A tryptophan on a β-strand, with a lysine and several arginines for neighbors, marked the site on the bacterial transcriptional regulator YqjI against which a series of nanobody variants was ranked. All structures and binding outcomes described here were predicted by computer, and none was measured.

Target sequence: MNSQLFAGTLEMLILELVSEGPTYGYEITQQVTNRSSNEFELKEGSLYPALHKMQRKKLLKSFWREVDGRRRKYYELTIQGQKALNEKRQEWKQFSSAIDRILGAQSGLA

Starting nanobody: QVQLVESGGGLVQAGGSLRLSCAASGFTVSLYDMAWFRRAPGKEREFVAAIDKIDGRLFYTDSVKGRFTISRDHAKNTVSLQMNSLRPEDTAVYYCATSLGGDEFGYWGQGTRVTVSA

Predicted structure:
Amino acid sequence: MNSQLFAGTLEMLILELVSEGPTYGYEITQQVTNRSSNEFELKEGSLYPALHKMQRKKLLKSFWREVDGRRRKYYELTIQGQKALNEKRQEWKQFSSAIDRILGAQSGLA
Amino acid sequence: QVQLVESGGGLVQAGGSLRLSCAASGFTVSLYDMAWFRRAPGKEREFVAAIDKIDGRLFYTDSVKGRFTISRDHAKNTVSLQMNSLRPEDTAVYYCATSLGGDEFGYWGQGTRVTVSA
């Protein structure tokens, strides 16, 4: 997979995964890999800078939860994060449609 | 070579104050989540306070809210715990901890003892 294309969508993918419920960093890496059928390989070196940026933008909020006597850091969406996800889905829809038109792709069944 | 060294513990009367300090080496404190935990005699280690690496949000266990303040000093590469209005139940060994970018706190200091006498 082209790394620039993946990097350009990473924030949207994280927002989507976190929108399904509070989750933690390692779980996000596993879900990206699993749901993309190994097309995307999200490493901690890419993940945590993205999470930090999204926290600074107030799209995510973190909290600590106790797991087996240890504390694990979870992330959840803010109201701003949900709005950003909705906007990014719309932008993706418009972007992918425009690309398809230029490539001459069929409109498909939808 | 990641090291955390706590200091500032001691004996104090109830109602008094202490300031604990944690000197970090091998990493930059302001880039990682930092926390204080404590272990009272005969009890399991419990969470006391944490500071989020990104936005600086502060987290405290309910029993210390309003009395304890966690802070960090980038220039000295330390994290501190200011403990006011101390109670006998605050008697414990206090540990500094970091996650070093992971989801859980996995790196610990040796601890500093705090004893609060009635």

Residues are numbered sequentially along each chain, not by an antibody scheme. The tryptophan was target W64 and the lysine target K73. Each round edited the baseline, the best nanobody up to that point.

## Round 1: R57L/F105W

Binder R57 in CDR2 hydrogen-bonded to the backbone of target S62, while F105 in CDR3 lay against target W64 and R71. R57L/F105W ranked far lower than the starting baseline. The variant could not be placed reliably, and the cost of a lost hydrogen bond could not be separated from that of a larger ring.

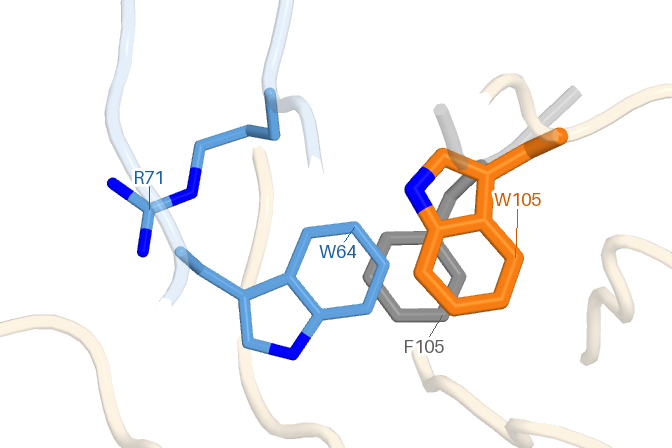
F105W is shown with the old side chain in gray, the new one in orange, and target W64 and R71 in blue. Each close-up shows one of several predicted models, with close polar atoms joined by dashes; the text goes by what most predictions agree on, which may be fewer bonds.

## Round 2: D33M/F105I

This pair replaced the same phenylalanine along with D33 in CDR1, which touched target W64 and formed a salt bridge with target K73. It was predicted to be severely damaging. No dependable binding geometry emerged, perhaps for want of the charge pair, the aromatic ring or both.

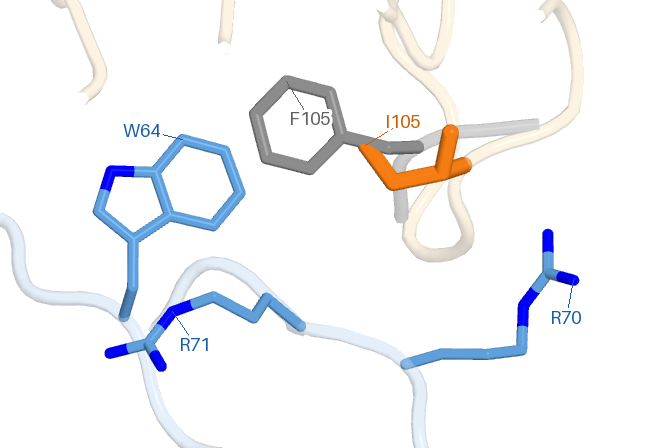
F105I is overlaid on the earlier pose, beside target W64, R70 and R71.

## Round 3: F59M

In CDR2, F59 rested against target W64. F59M was predicted to be tolerated, and the baseline was kept. Methionine reached the same tryptophan, suggesting that a flexible nonpolar chain could stand in for the ring.

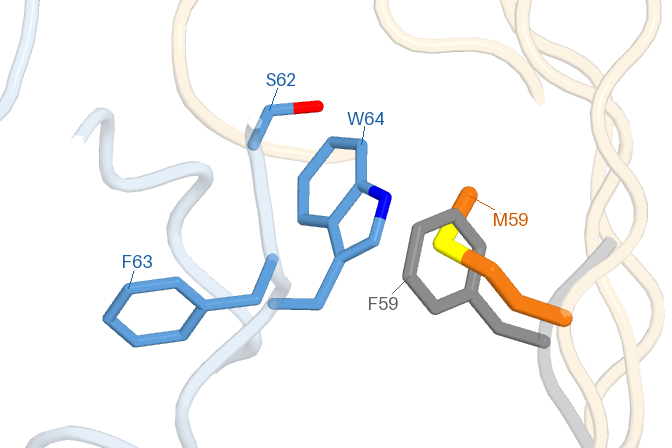
F59M appears with target S62, F63 and W64.

## Round 4: D33L/F105Y

Binder D33 and F105, both in contact with target W64, became leucine and tyrosine. The variant scored far below the baseline and had no trustworthy pose. Leucine could not pair with the charge of target K73, a plausible cause, although the tyrosine hydroxyl may also have interfered.

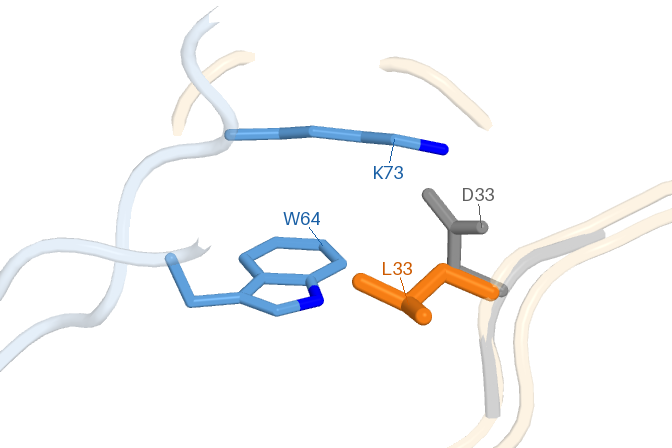
D33L is superimposed on the earlier pose, with target W64 and K73.

## Round 5: S99N

S99 in CDR3 had no persistent contact with the target. S99N was computed to be favorable and entered the baseline. The longer amide only grazed target W64 and K73. It may have filled space beside them, but such light contact explained little.

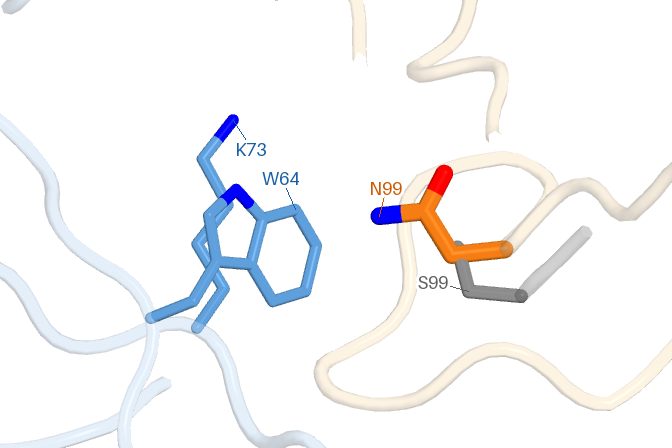
S99N is drawn with target W64 and K73.

## Round 6: L58T

L58 in CDR2 also lacked a steady partner on the target. L58T ranked level with the baseline and was not retained. Threonine stayed out of the interface too, which probably accounted for the indifference.

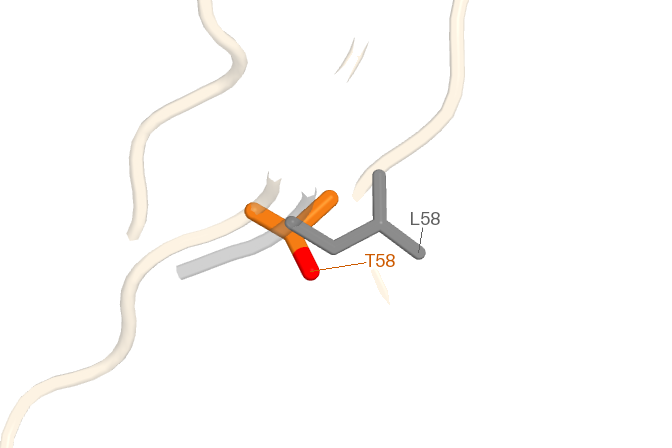
L58T is shown with no target residue near enough to draw.

## Round 7: D103V

D103 in CDR3 nestled against target Y24, G25 and Y48. It hydrogen-bonded to target Y48 and to the backbone of G25 and Y26, and its own backbone paired with that of target K73. D103V was computed to be strongly unfavorable, leaving no well-defined complex. A carboxylate can accept hydrogen bonds from backbone amides and a tyrosine hydroxyl, so valine probably left this polar patch unsatisfied.

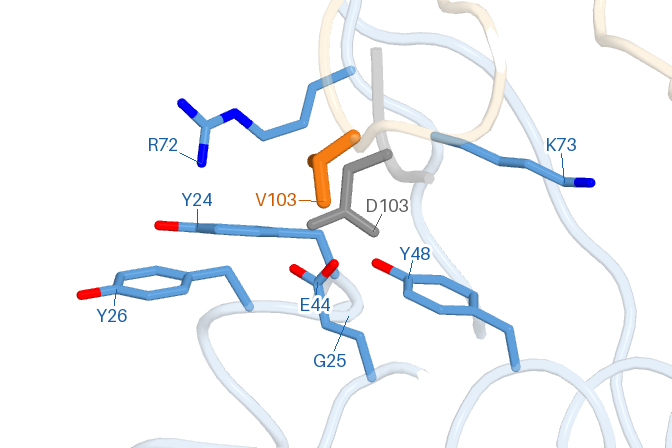
D103V is seen among target residues including Y24, G25, Y26, Y48 and K73.

## Round 8: D52Y/G106P

D52 in CDR2 formed a salt bridge with target K73 and hydrogen bonds with target Q55 and S62, whereas G106 in CDR3 made no lasting contact. D52Y/G106P ranked far lower, and its position on the target was uncertain. Tyrosine may have disrupted the polar network, or proline may have distorted CDR3.

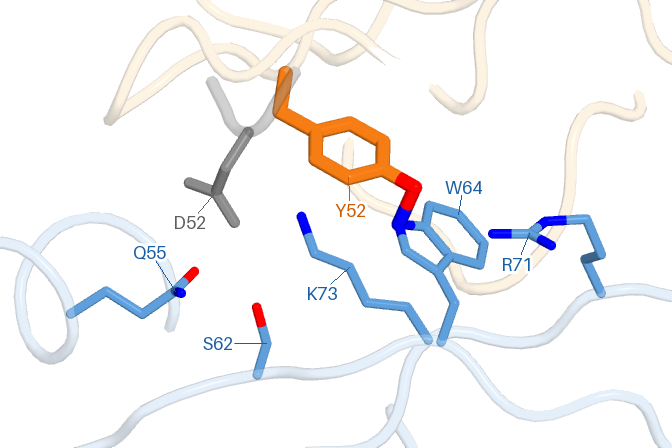
D52Y appears with target Q55, S62, W64, R71 and K73.

## Round 9: D33G

D33G alone removed the side chain that met target W64 and paired with target K73. The edit was predicted to be highly damaging, with no credible pose. Glycine may have loosened the loop, but every variant lacking this aspartate had fared badly, which pointed to the salt bridge.

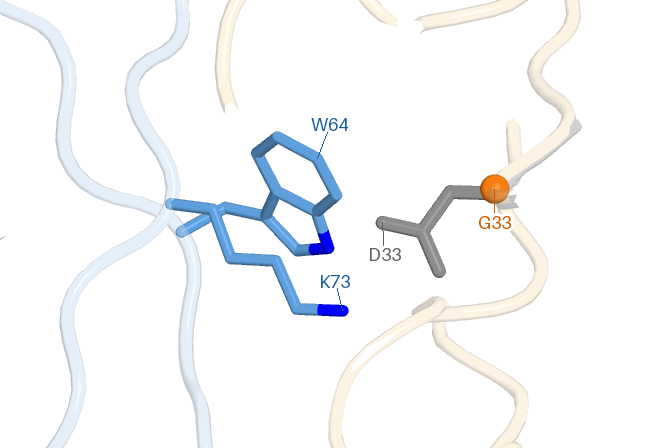
D33G is laid onto the earlier pose, next to target W64 and K73.

## Round 10: L31S/K53S

L31 in CDR1 had no regular target contact, and K53 in CDR2 leaned on target H52. L31S/K53S scored far above the baseline and replaced it. Neither serine engaged the target steadily, but binder D55 gained a hydrogen bond to target Q55, while binder F59 and N99 settled against target F63 and W64, respectively. Binder K53 had lain near target K73 in the starting design, so relief of charge repulsion was a possible reason, though neither edit was tested alone.

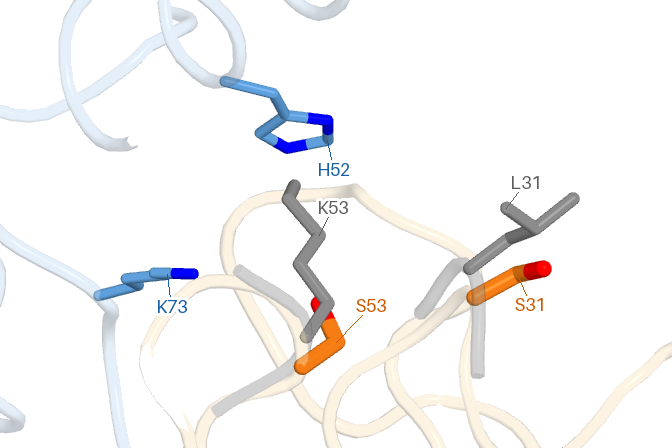
K53S and L31S are shown with target H52 and K73.

## Round 11: N99D

Binder N99, now packed against target W64, was exchanged for its acidic counterpart. N99D ranked far lower. The aspartate merely brushed W64, and contacts from binder F59 to target F63 and from binder F105 to target R71 disappeared. As the shape hardly changed, the added charge or the missing amide donor was probably responsible.

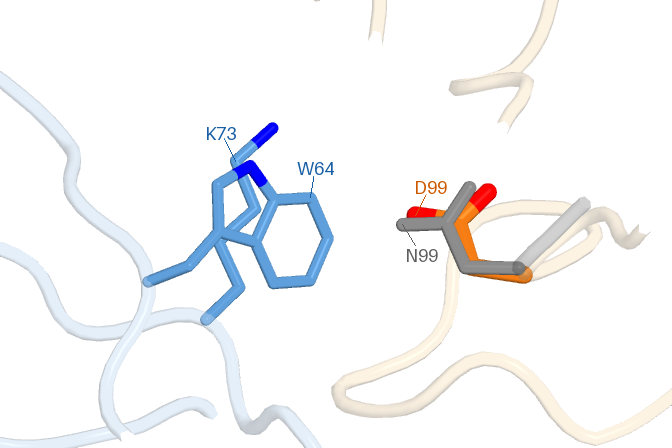
N99D is drawn beside target W64 and K73.

## Round 12: S31N

Binder S31, which had no stable contact with YqjI, became asparagine. S31N scored about the same as the baseline, so serine stayed. Asparagine found no partner either, suggesting that either small polar residue could serve.

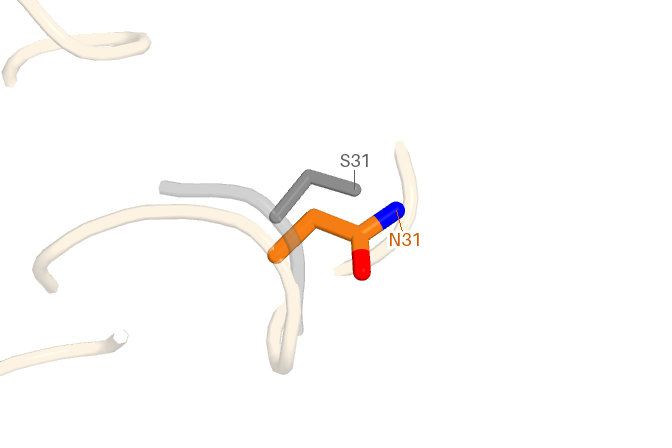
S31N appears without target residues, none being close enough to draw.

## Round 13: F59S/F105W

Binder F59 lay against target F63 and W64, and binder F105 against target W64 and R71. F59S/F105W was predicted to be tolerated, and was not carried forward. Serine gave up its packing, tryptophan kept both partners, and binder D33 gained a hydrogen bond to target W64. Binder F47 and E104 no longer packed against target R71 and R70, respectively, and binder D55 lost its bond to target Q55. Gains may have offset losses, and the larger ring evidently could fit in this setting.

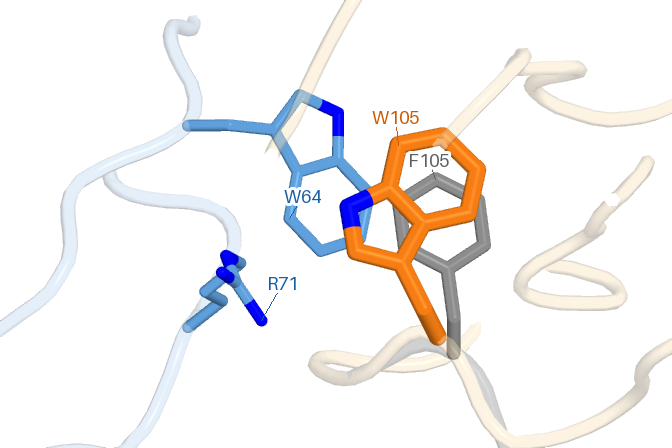
F105W is shown alongside target W64 and R71.

## Round 14: I54A

I54 in CDR2 touched the target's helical residues H52, Q55 and R56. Predicted to be advantageous, I54A joined the baseline. Alanine still met target H52 and Q55, and binder S53 gained a hydrogen bond to H52. The smaller side chain may have let the loop sit better against the helix, outweighing the loss of binder D55's bond to target Q55 and of packing by binder N99 on target W64 and binder F105 on target R71.

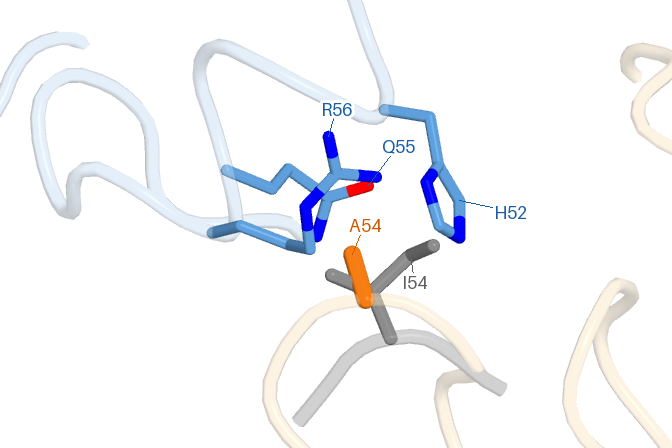
I54A appears with target H52, Q55 and R56.

## Round 15: N99D

N99D was tried on the new baseline, in which the asparagine only skimmed target W64 and K73. It was computed to be unfavorable. Aspartate held no steady contact, and binder F59 again left target F63, although binder A50 reached target W64. With binder D33 and D52 already paired with target K73, another acid may have concentrated too much negative charge there.

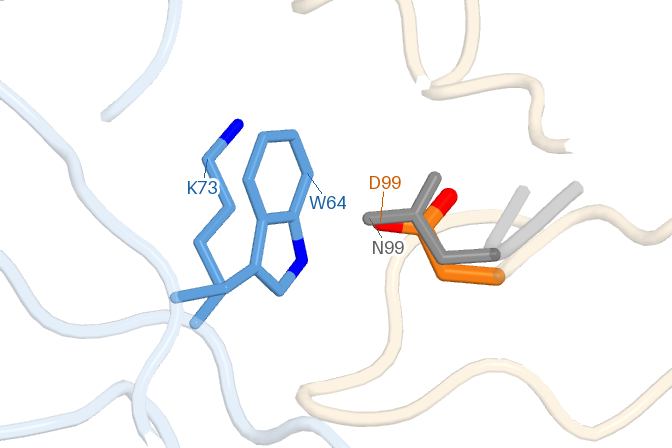
N99D is pictured with target W64 and K73.

## Round 16: F105V

Binder F105 by now rested only on target W64. F105V scored far below the baseline. Valine still touched W64 and made a main-chain hydrogen bond with target R71, but binder S53 lost its bond to target H52 and binder R57 its packing on target K61. A small branched residue probably supported the interface less well than a broad ring.

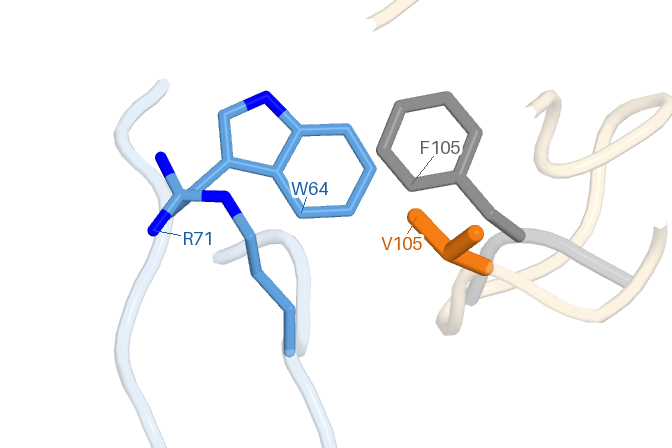
F105V is drawn with target W64 and R71.

## Round 17: R57S

Binder R57 lay along target K61 and hydrogen-bonded to the backbone of target S62. R57S ranked about even with the baseline, which was kept. Serine maintained neither contact, implying that they had contributed little in this design.

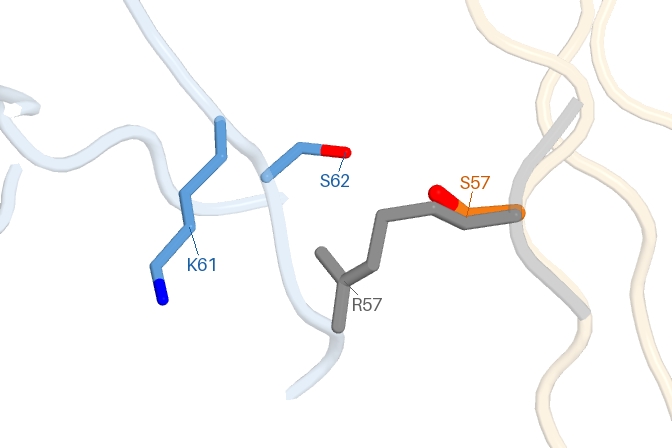
R57S is shown with target K61 and S62.

## The resulting design and the site's preferences

The best design was that of round 14. It carried L31S/K53S/I54A/S99N, ranked far higher than the start and had a confidently predicted interface.

Final nanobody: QVQLVESGGGLVQAGGSLRLSCAASGFTVSSYDMAWFRRAPGKEREFVAAIDSADGRLFYTDSVKGRFTISRDHAKNTVSLQMNSLRPEDTAVYYCATNLGGDEFGYWGQGTRVTVSA

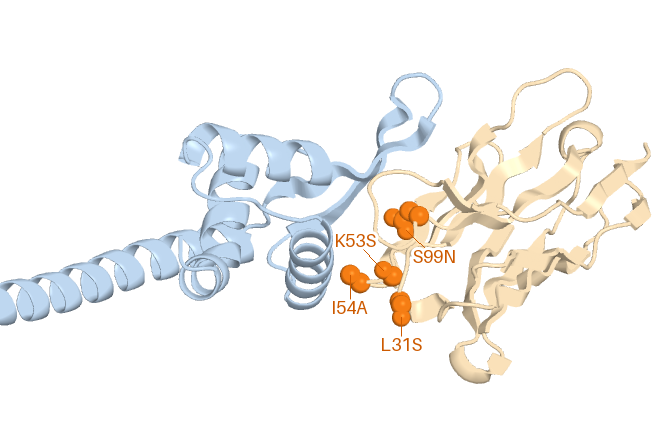
The whole final complex shows the target in pale blue and the binder in pale orange, with side chains that differ from the start as orange spheres.

The predictions favored precisely placed acids on the binder: D33 and D52 at target K73, and D103 at target Y48 and the backbone of G25 and Y26. Single edits supported the need for D33 and D103, whereas D52 was changed only in a pair. Binder E104 formed salt bridges with target R70 and R72, and framework F37 and F47 packed against target R71, but these went untested.

Around target W64, the predictions favored an aromatic ring at binder position 105 and a neutral amide at 99. Facing the target helix, they favored small binder residues: alanine at 54 and serine at 53, the latter tested only together with L31S. Binder positions 31, 57, 58 and 59 allowed some variation. The changes to avoid were removing the anchoring aspartates, putting valine at 105, and adding an acid at 99, however inviting the site's positive charge might seem.